The target was 7,8-dihydroneopterin aldolase from Bacillota.

Target sequence: MQVKVMEPLDKVLLYGLRFYGYHGVWPEEKKLGQWFEVDLEMWGDFTQASKTDNLEDALDYSIVYQLVKTVIEGPSVNLLEKLASQIAGALLEIDSIQKVQVRVKKPGAPLGGPMGYAGIEIVRSKNYG

Starting minibinder sequence: MTEEEKEARAEQRQNAAMDYLIYKRDKGEGPATDETLDKVVEMLKNAPPDMTPEEMLALVKAL

Computed backbone of the complex, before any changes:
Amino acid sequence: MQVKVMEPLDKVLLYGLRFYGYHGVWPEEKKLGQWFEVDLEMWGDFTQASKTDNLEDALDYSIVYQLVKTVIEGPSVNLLEKLASQIAGALLEIDSIQKVQVRVKKPGAPLGGPMGYAGIEIVRSKNYG
Amino acid sequence: MTEEEKEARAEQRQNAAMDYLIYKRDKGEGPATDETLDKVVEMLKNAPPDMTPEEMLALVKAL
């Protein structure tokens, strides 16, 4: 008999988190700031919450929200890659989260024409060096 | 205006000012001076709640 360790299939979604930050390489960005939007997908084993219907068995969305808020409103970084990595790192310290997808959007990036946003999307897992 | 409408308008003013200043840099006018940036920050801070992003942009362009 073979026992497979499978990655969690269930995920929690938290989309459209908006916070004001001063991230970016340009002095205009560092001085004026801008709104950043974050979308999260967080994989874990949520079967216990499904069975018990107890809040303490579920991922606490307010803790997730506050962690992202703290990173975005924290010290300025230059690159969206760094910002997204900081968010992922903070979220992966939550025991119930095994894997995260973090998308960070920066509205109004000057790319020579109208556009809705520029952004990065990263995926990180626990124990993935 | 509701608080939500005021917040949306303030965000629109911020985005318009930022986009313009970055656009000028990309078109070779160089970085905005610290003096200009300080003025824009103060203008955004003191803007009436109902000021449109077009009105803010006009003020920023006049600097």
């Amino acid at each position: 008999m073979q026992v497979k360790v499978m990655e969690p299939l269930d995920k929690v979604l938290l989309y459209g988190l908006r916070f004001y930050g001063y991230h970016g390489v340009w002095p205009e960005e560092k001085k004026l700031g801008q709104w950043f939007e974050v979308d999260l997908e967080m994989w874990g084993d949520f079967t216990q919450a499904s069975k018990t219907d107890n809040l303490e068995d579920a991922l606490d969305y307010s803790i997730v929200y506050q962690l992202v808020k703290t990173v975005i409103e924290g010290p300025s970084v230059n690159l969206l890659e760094k910002l997204a990595s900081q968010i992922a790192g903070a979220l992966l310290e939550i025991d119930s989260i095994q894997k995260v997808q973090v998308r960070v959007k920066k509205p109004g990036a000057p790319l020579g024409g109208p556009m809705g946003y520029a952004g990065i999307e990263i995926v990180r897992s626990k124990n993935y060096g | 205006m509701t608080e939500e409408e005021k917040e949306a308008r303030a965000e629109q003013r911020q985005n318009a000012a930022m986009d313009y200043l970055i656009y000028k840099r990309d078109k070779g006018e160089g970085p905005a001076t610290d003096e200009t940036l300080d003025k824009v920050v103060e203008m955004l801070k003191n803007a009436p709640p109902d000021m449109t992003p077009e009105e803010m942009l006009a003020l920023v362009k006049a600097l």

All structures and outcomes described here were computed predictions, not experimental measurements.

## Design 1: Q14S+V41Y

Binder Q14, in helix 1, lay against target Y20 and hydrogen-bonded to it and to the backbone of L32 and G33. Binder V41, in helix 2, touched target K31 and L32. Under Q14S+V41Y, the predicted interface became neither stronger nor weaker.

Neither new residue kept a steady contact, and the binder sat differently, so the contacts did not explain the tie. The starting sequence remained the working design.

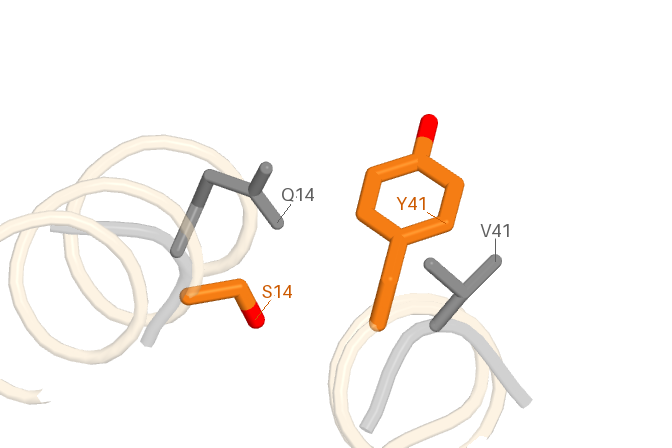
Q14S+V41Y with the old binder laid onto the new pose, old side chains gray and new ones orange; target residues, elsewhere blue, are too distant to be drawn. In every panel, a dashed line is a polar contact in that particular model; the description keeps to bonds found in a majority of the models.

## Design 2: D38W

Binder D38, in helix 2, formed a salt bridge with target K31. The D38W form was predicted to perform far worse than the working design.

The binder could not be placed reliably, perhaps because a bulky, neutral ring had replaced the lysine's charge partner. D38 stayed.

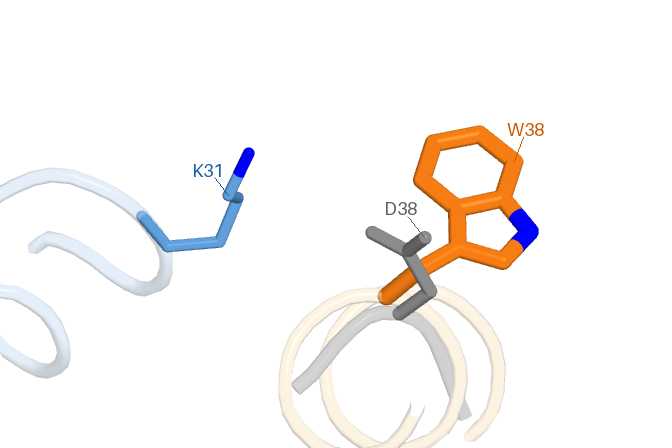
D38W beside target K31.

## Design 3: M18L+I22V

In binder helix 1, M18 touched target E28, E29 and L32, while I22 touched target W26, E28 and P110. Modeled together, M18L+I22V appeared to enhance binding, and this became the working design.

L18 added target Q34 and P110 to the methionine's partners, and V22 kept the isoleucine's. Binder N15 now reached target G108, and binder D19 hydrogen-bonded to the target backbone at L111 and G112, although binder L37 left target P27. The more compact pair probably let the helix settle against the target's G108–G112 loop.

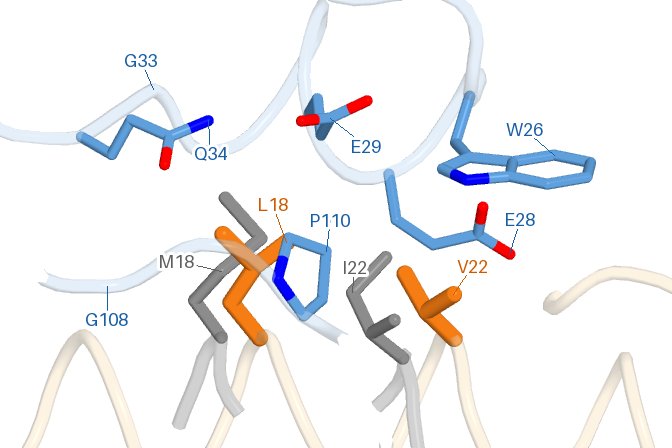
M18L+I22V among target W26, E28, E29, Q34 and P110.

## Design 4: Q14F+P31R

Binder Q14 bonded to target Y20, L32 and G33, whereas P31, in a binder loop, only grazed target E28. Under Q14F+P31R, the predicted interface became far weaker, and both replacements were dropped.

No dependable pose emerged. Phenylalanine may have crowded a polar site, or losing proline may have loosened the loop; the effects were not separated.

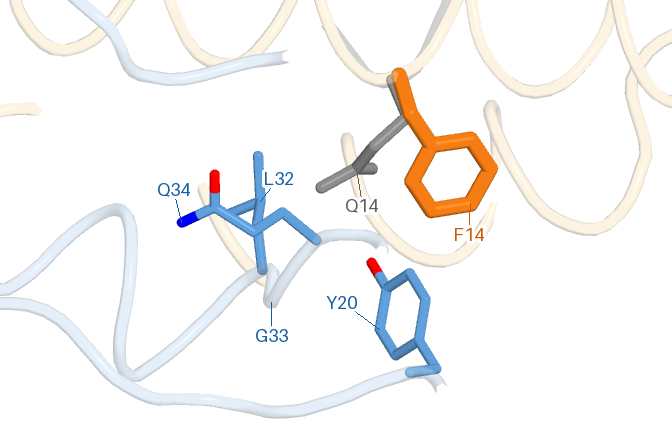
Q14F with target Y20, L32, G33 and Q34.

## Design 5: Q14K

Lysine alone replaced binder Q14, the hydrogen-bond partner of target Y20, L32 and G33. In the prediction, this form performed on a par with the working design, which was retained.

K14 kept the backbone bond to target G33 and rested against G33 and Q34. That packing may have offset the other bonds and the contacts lost by binder N15, L18 and L21.

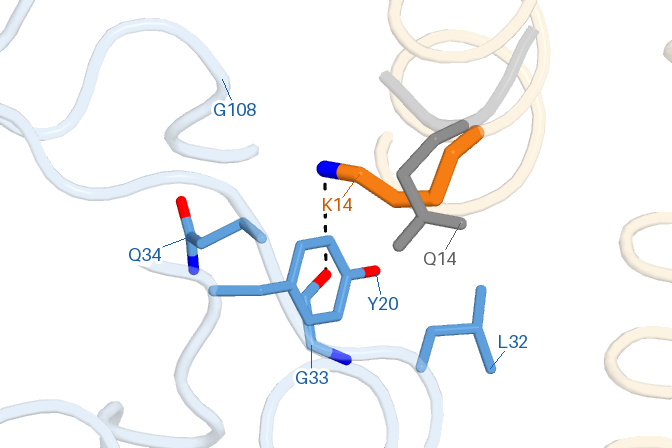
Q14K with target Y20, L32, G33, Q34 and G108.

## Design 6: N15T

Binder N15, in helix 1, rested on target G108. When modeled, N15T appeared to leave binding about the same, and it was not carried forward.

T15 made the same contact, suggesting that either small polar residue fitted against the glycine. Binder Q14 meanwhile exchanged its bonds to target Y20 and L32 for contact with Q34.

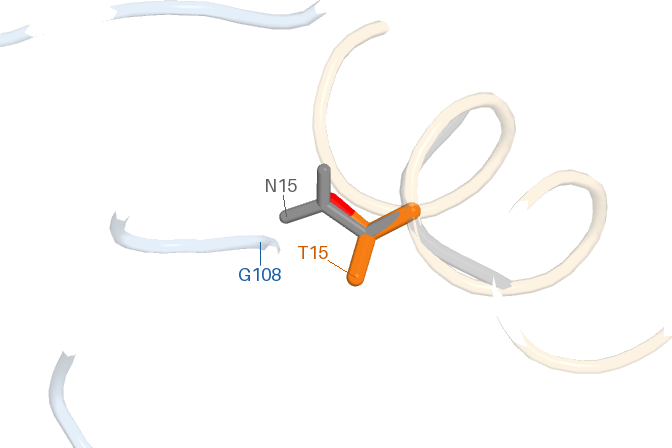
N15T beside target G108.

## Design 7: L44A

Binder L44, in helix 2, leaned on target L32. Under L44A, the computed interface became weaker, so leucine stayed.

Alanine made no lasting contact, and binder L21 and V41 also lost target L32. The three binder side chains probably worked as a hydrophobic cluster around that leucine.

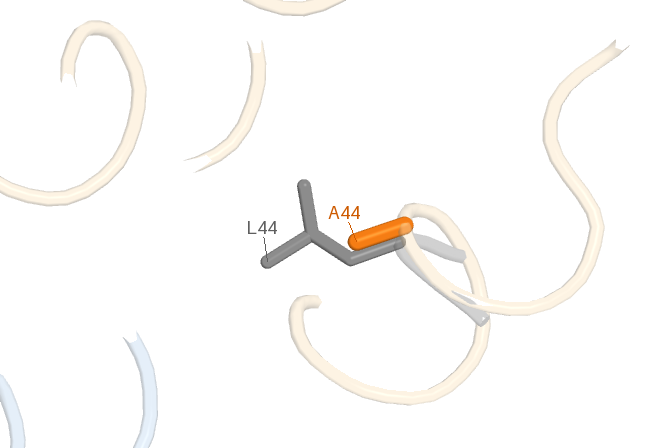
L44A with the old binder laid onto the new pose and no target residue near enough to draw.

## Design 8: E11W

Binder E11, in helix 1, formed a salt bridge with R18 and lay against W35, both on target strands. The E11W form was predicted to perform far worse than the working design and was set aside.

W11 touched target W35 and P107, but this packing apparently could not replace the charge pairing with R18.

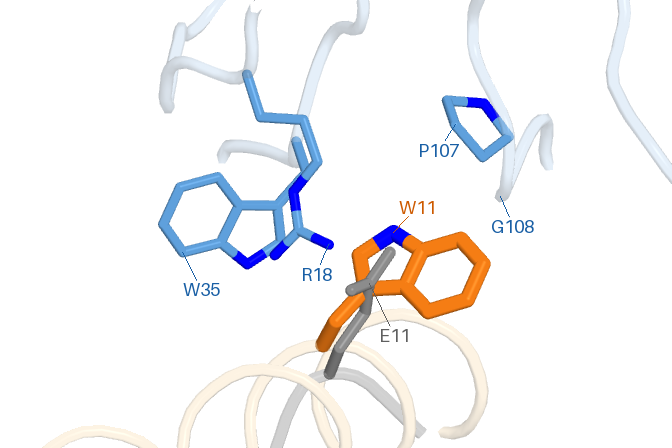
E11W with target R18, W35, P107 and G108.

## Design 9: Q14N

This replacement shortened binder Q14, which contacted target Y20 and the L32 and G33 backbone, by one methylene. In the model, Q14N appeared to enhance binding greatly, and it entered the working design.

N14 kept only the hydrogen bonds to target Y20 and G33. The shorter amide may have made them with less strain or less loss of freedom, though the contacts alone did not explain so large a gain.

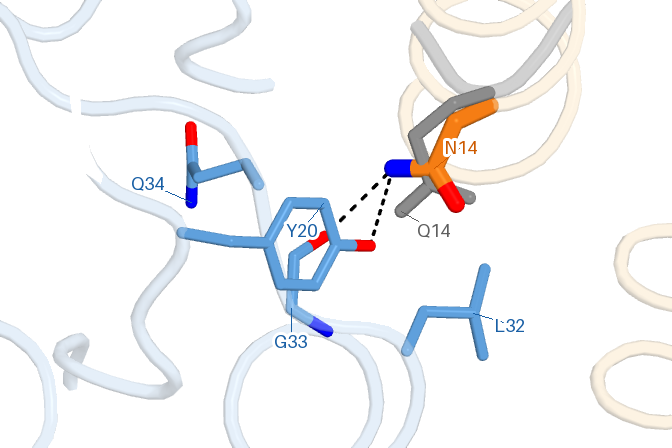
Q14N with target Y20, L32, G33 and Q34.

## Design 10: V22I

Binder V22 sat against target W26, E28 and P110. With isoleucine restored, the predicted interface became far weaker, and valine was kept.

I22 touched target W26 and E29. Binder R25 gained contacts, including a salt bridge to target E28, but binder L18 lost target P110 and binder D19 lost its bonds to target L111 and G112. The extra carbon likely held the helix away from that loop.

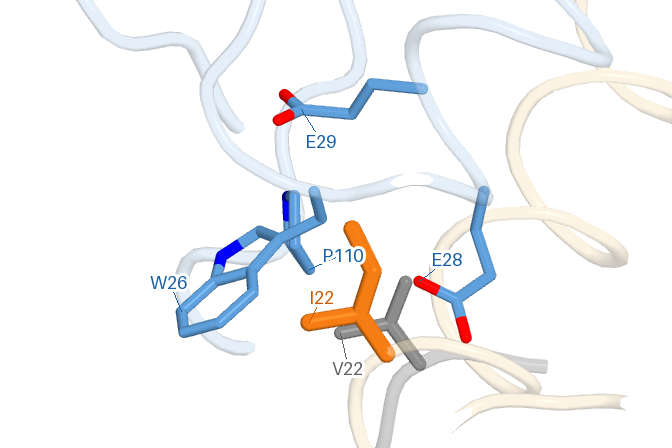
V22I among target W26, E28, E29 and P110.

## Design 11: N14H

Binder N14 hydrogen-bonded to target Y20 and the G33 backbone. The N14H form performed worse than the working design in the prediction and was not adopted.

H14 kept both bonds and added packing against target Y20 and L32, yet binder L21 and K24 lost target L32 and G112, respectively. Accommodating the ring may have disturbed the fit farther along the helix.

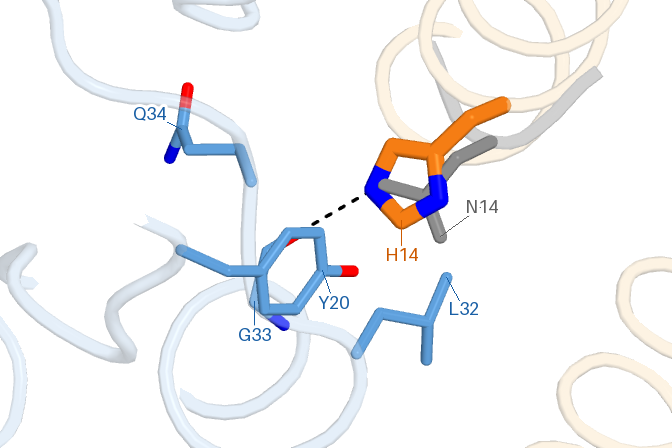
N14H with target Y20, L32, G33 and Q34.

## Design 12: L18W

Binder L18 nestled among target E28, E29, L32, Q34 and P110. The modeled L18W replacement appeared to impair binding severely, so L18 remained.

The binder had no reliable placement, plausibly because tryptophan was too large for so enclosed a site.

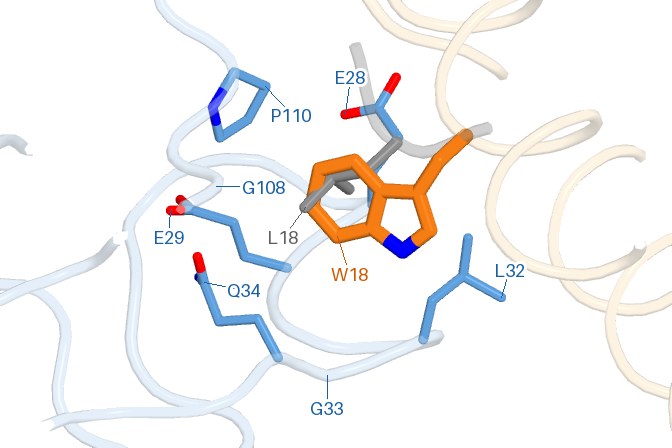
L18W among target E28, E29, L32, Q34 and P110.

## Design 13: N15H+V41A

Binder N15 touched target G108, and binder V41 touched target K31 and L32. Under N15H+V41A, the computed interface became far weaker, and neither replacement was kept.

H15 retained target G108 and bonded to the G113 backbone, and binder E7, E11 and D19 also gained contacts. However, A41 only brushed target L32, which binder L21 and L44 lost. Damage to the hydrophobic cluster may have outweighed the gains, but neither replacement was tested alone.

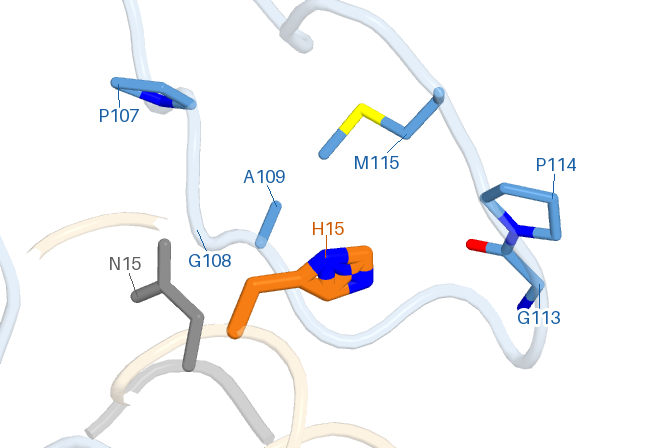
N15H with target P107, G108, A109 and G113.

## Design 14: Y23Q

Binder Y23, in helix 1, lay across target P110, L111 and G112. The Y23Q form was predicted to perform better than the working design and took its place.

Q23 still touched target G112 and hydrogen-bonded to the P110 backbone. Binder D19 gained target P110 and binder R25 gained target W26 and E28, while binder K24 lost target G112. A slim amide probably suited the loop's exposed backbone better than a ring.

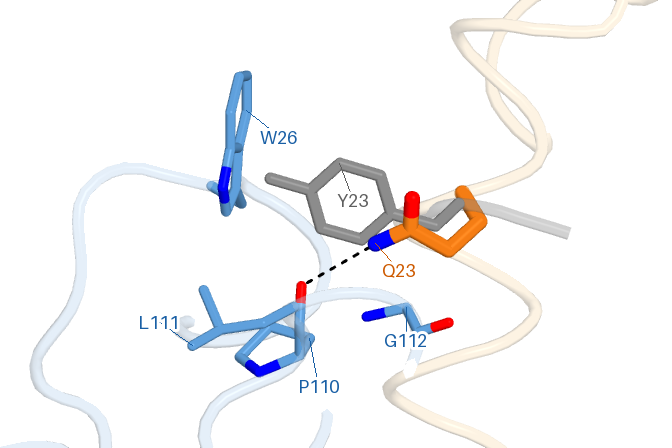
Y23Q with target W26, P110, L111 and G112.

## Design 15: Q23Y+D38F

Binder Q23 contacted target P110 and G112, and binder D38 paired with target K31. When modeled, Q23Y+D38F appeared to impair binding greatly, leaving the working design unchanged.

No trustworthy pose was found. Because Y23 had allowed one in the otherwise identical design 9, D38F was the likelier cause, echoing D38W.

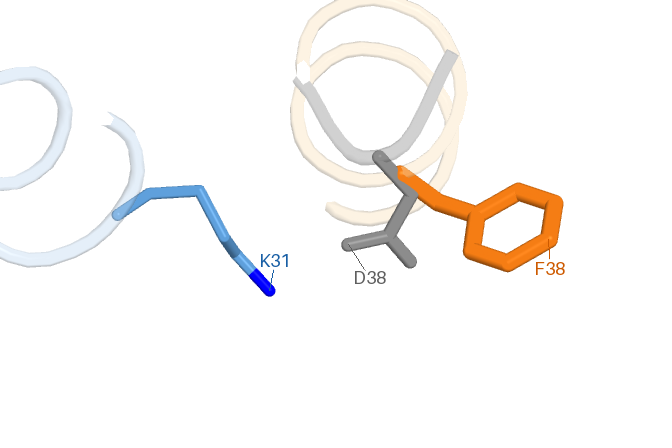
D38F beside target K31, with the variant laid onto the earlier design's pose.

## Design 16: L18S+Q23I

Binder L18 touched target E28, E29, L32, Q34 and P110, while binder Q23 met target P110 and G112. Under L18S+Q23I, the predicted interface became far weaker, and the pair was discarded.

The binder shifted. S18 touched target Q34 and bonded to the W35 backbone, I23 had no stable partner, and binder E11 and N14 lost their salt bridge and hydrogen bonds. Removing both a hydrophobic anchor and a bond to the loop may have let the helix slide.

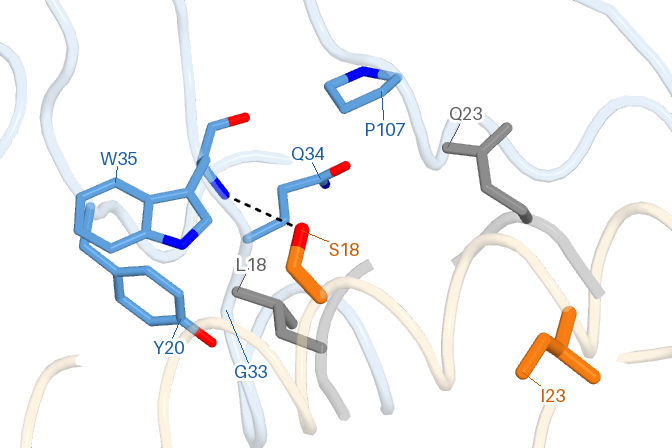
L18S+Q23I with target Y20, G33, Q34, W35 and P107, the old binder laid onto the new pose.

## Final design

Design 14 ranked highest. It carried Q14N+M18L+I22V+Y23Q and had a confidently predicted interface that ranked far above the starting one.

Final sequence: MTEEEKEARAEQRNNAALDYLVQKRDKGEGPATDETLDKVVEMLKNAPPDMTPEEMLALVKAL

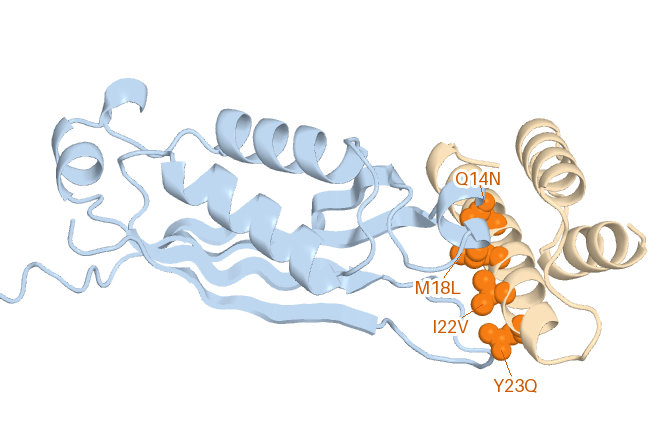
The whole final complex, with the target pale blue, the binder pale orange and side chains that differ from the start as orange spheres.

## What the predictions favored

Binder helix 1 carried most of the interface, and there the predictions favored compact side chains: leucine at 18, valine rather than isoleucine at 22, and asparagine at 14 for target Y20 and G33. The target's G108–G112 loop suited a small polar residue at binder position 15, with D19 and Q23 bonding to its backbone.

Around this center, the favored design paired binder E11 with target R18, binder R25 with target E28, and binder D34 and D38 with target K31. Binder L21, V41 and L44 gave target L32 a hydrophobic cover.

The predictions disfavored tryptophan at binder positions 11 and 18, aromatic residues at 38, and trimming the cluster around target L32. Extra contacts at one position often failed to improve predicted binding when they cost contacts elsewhere.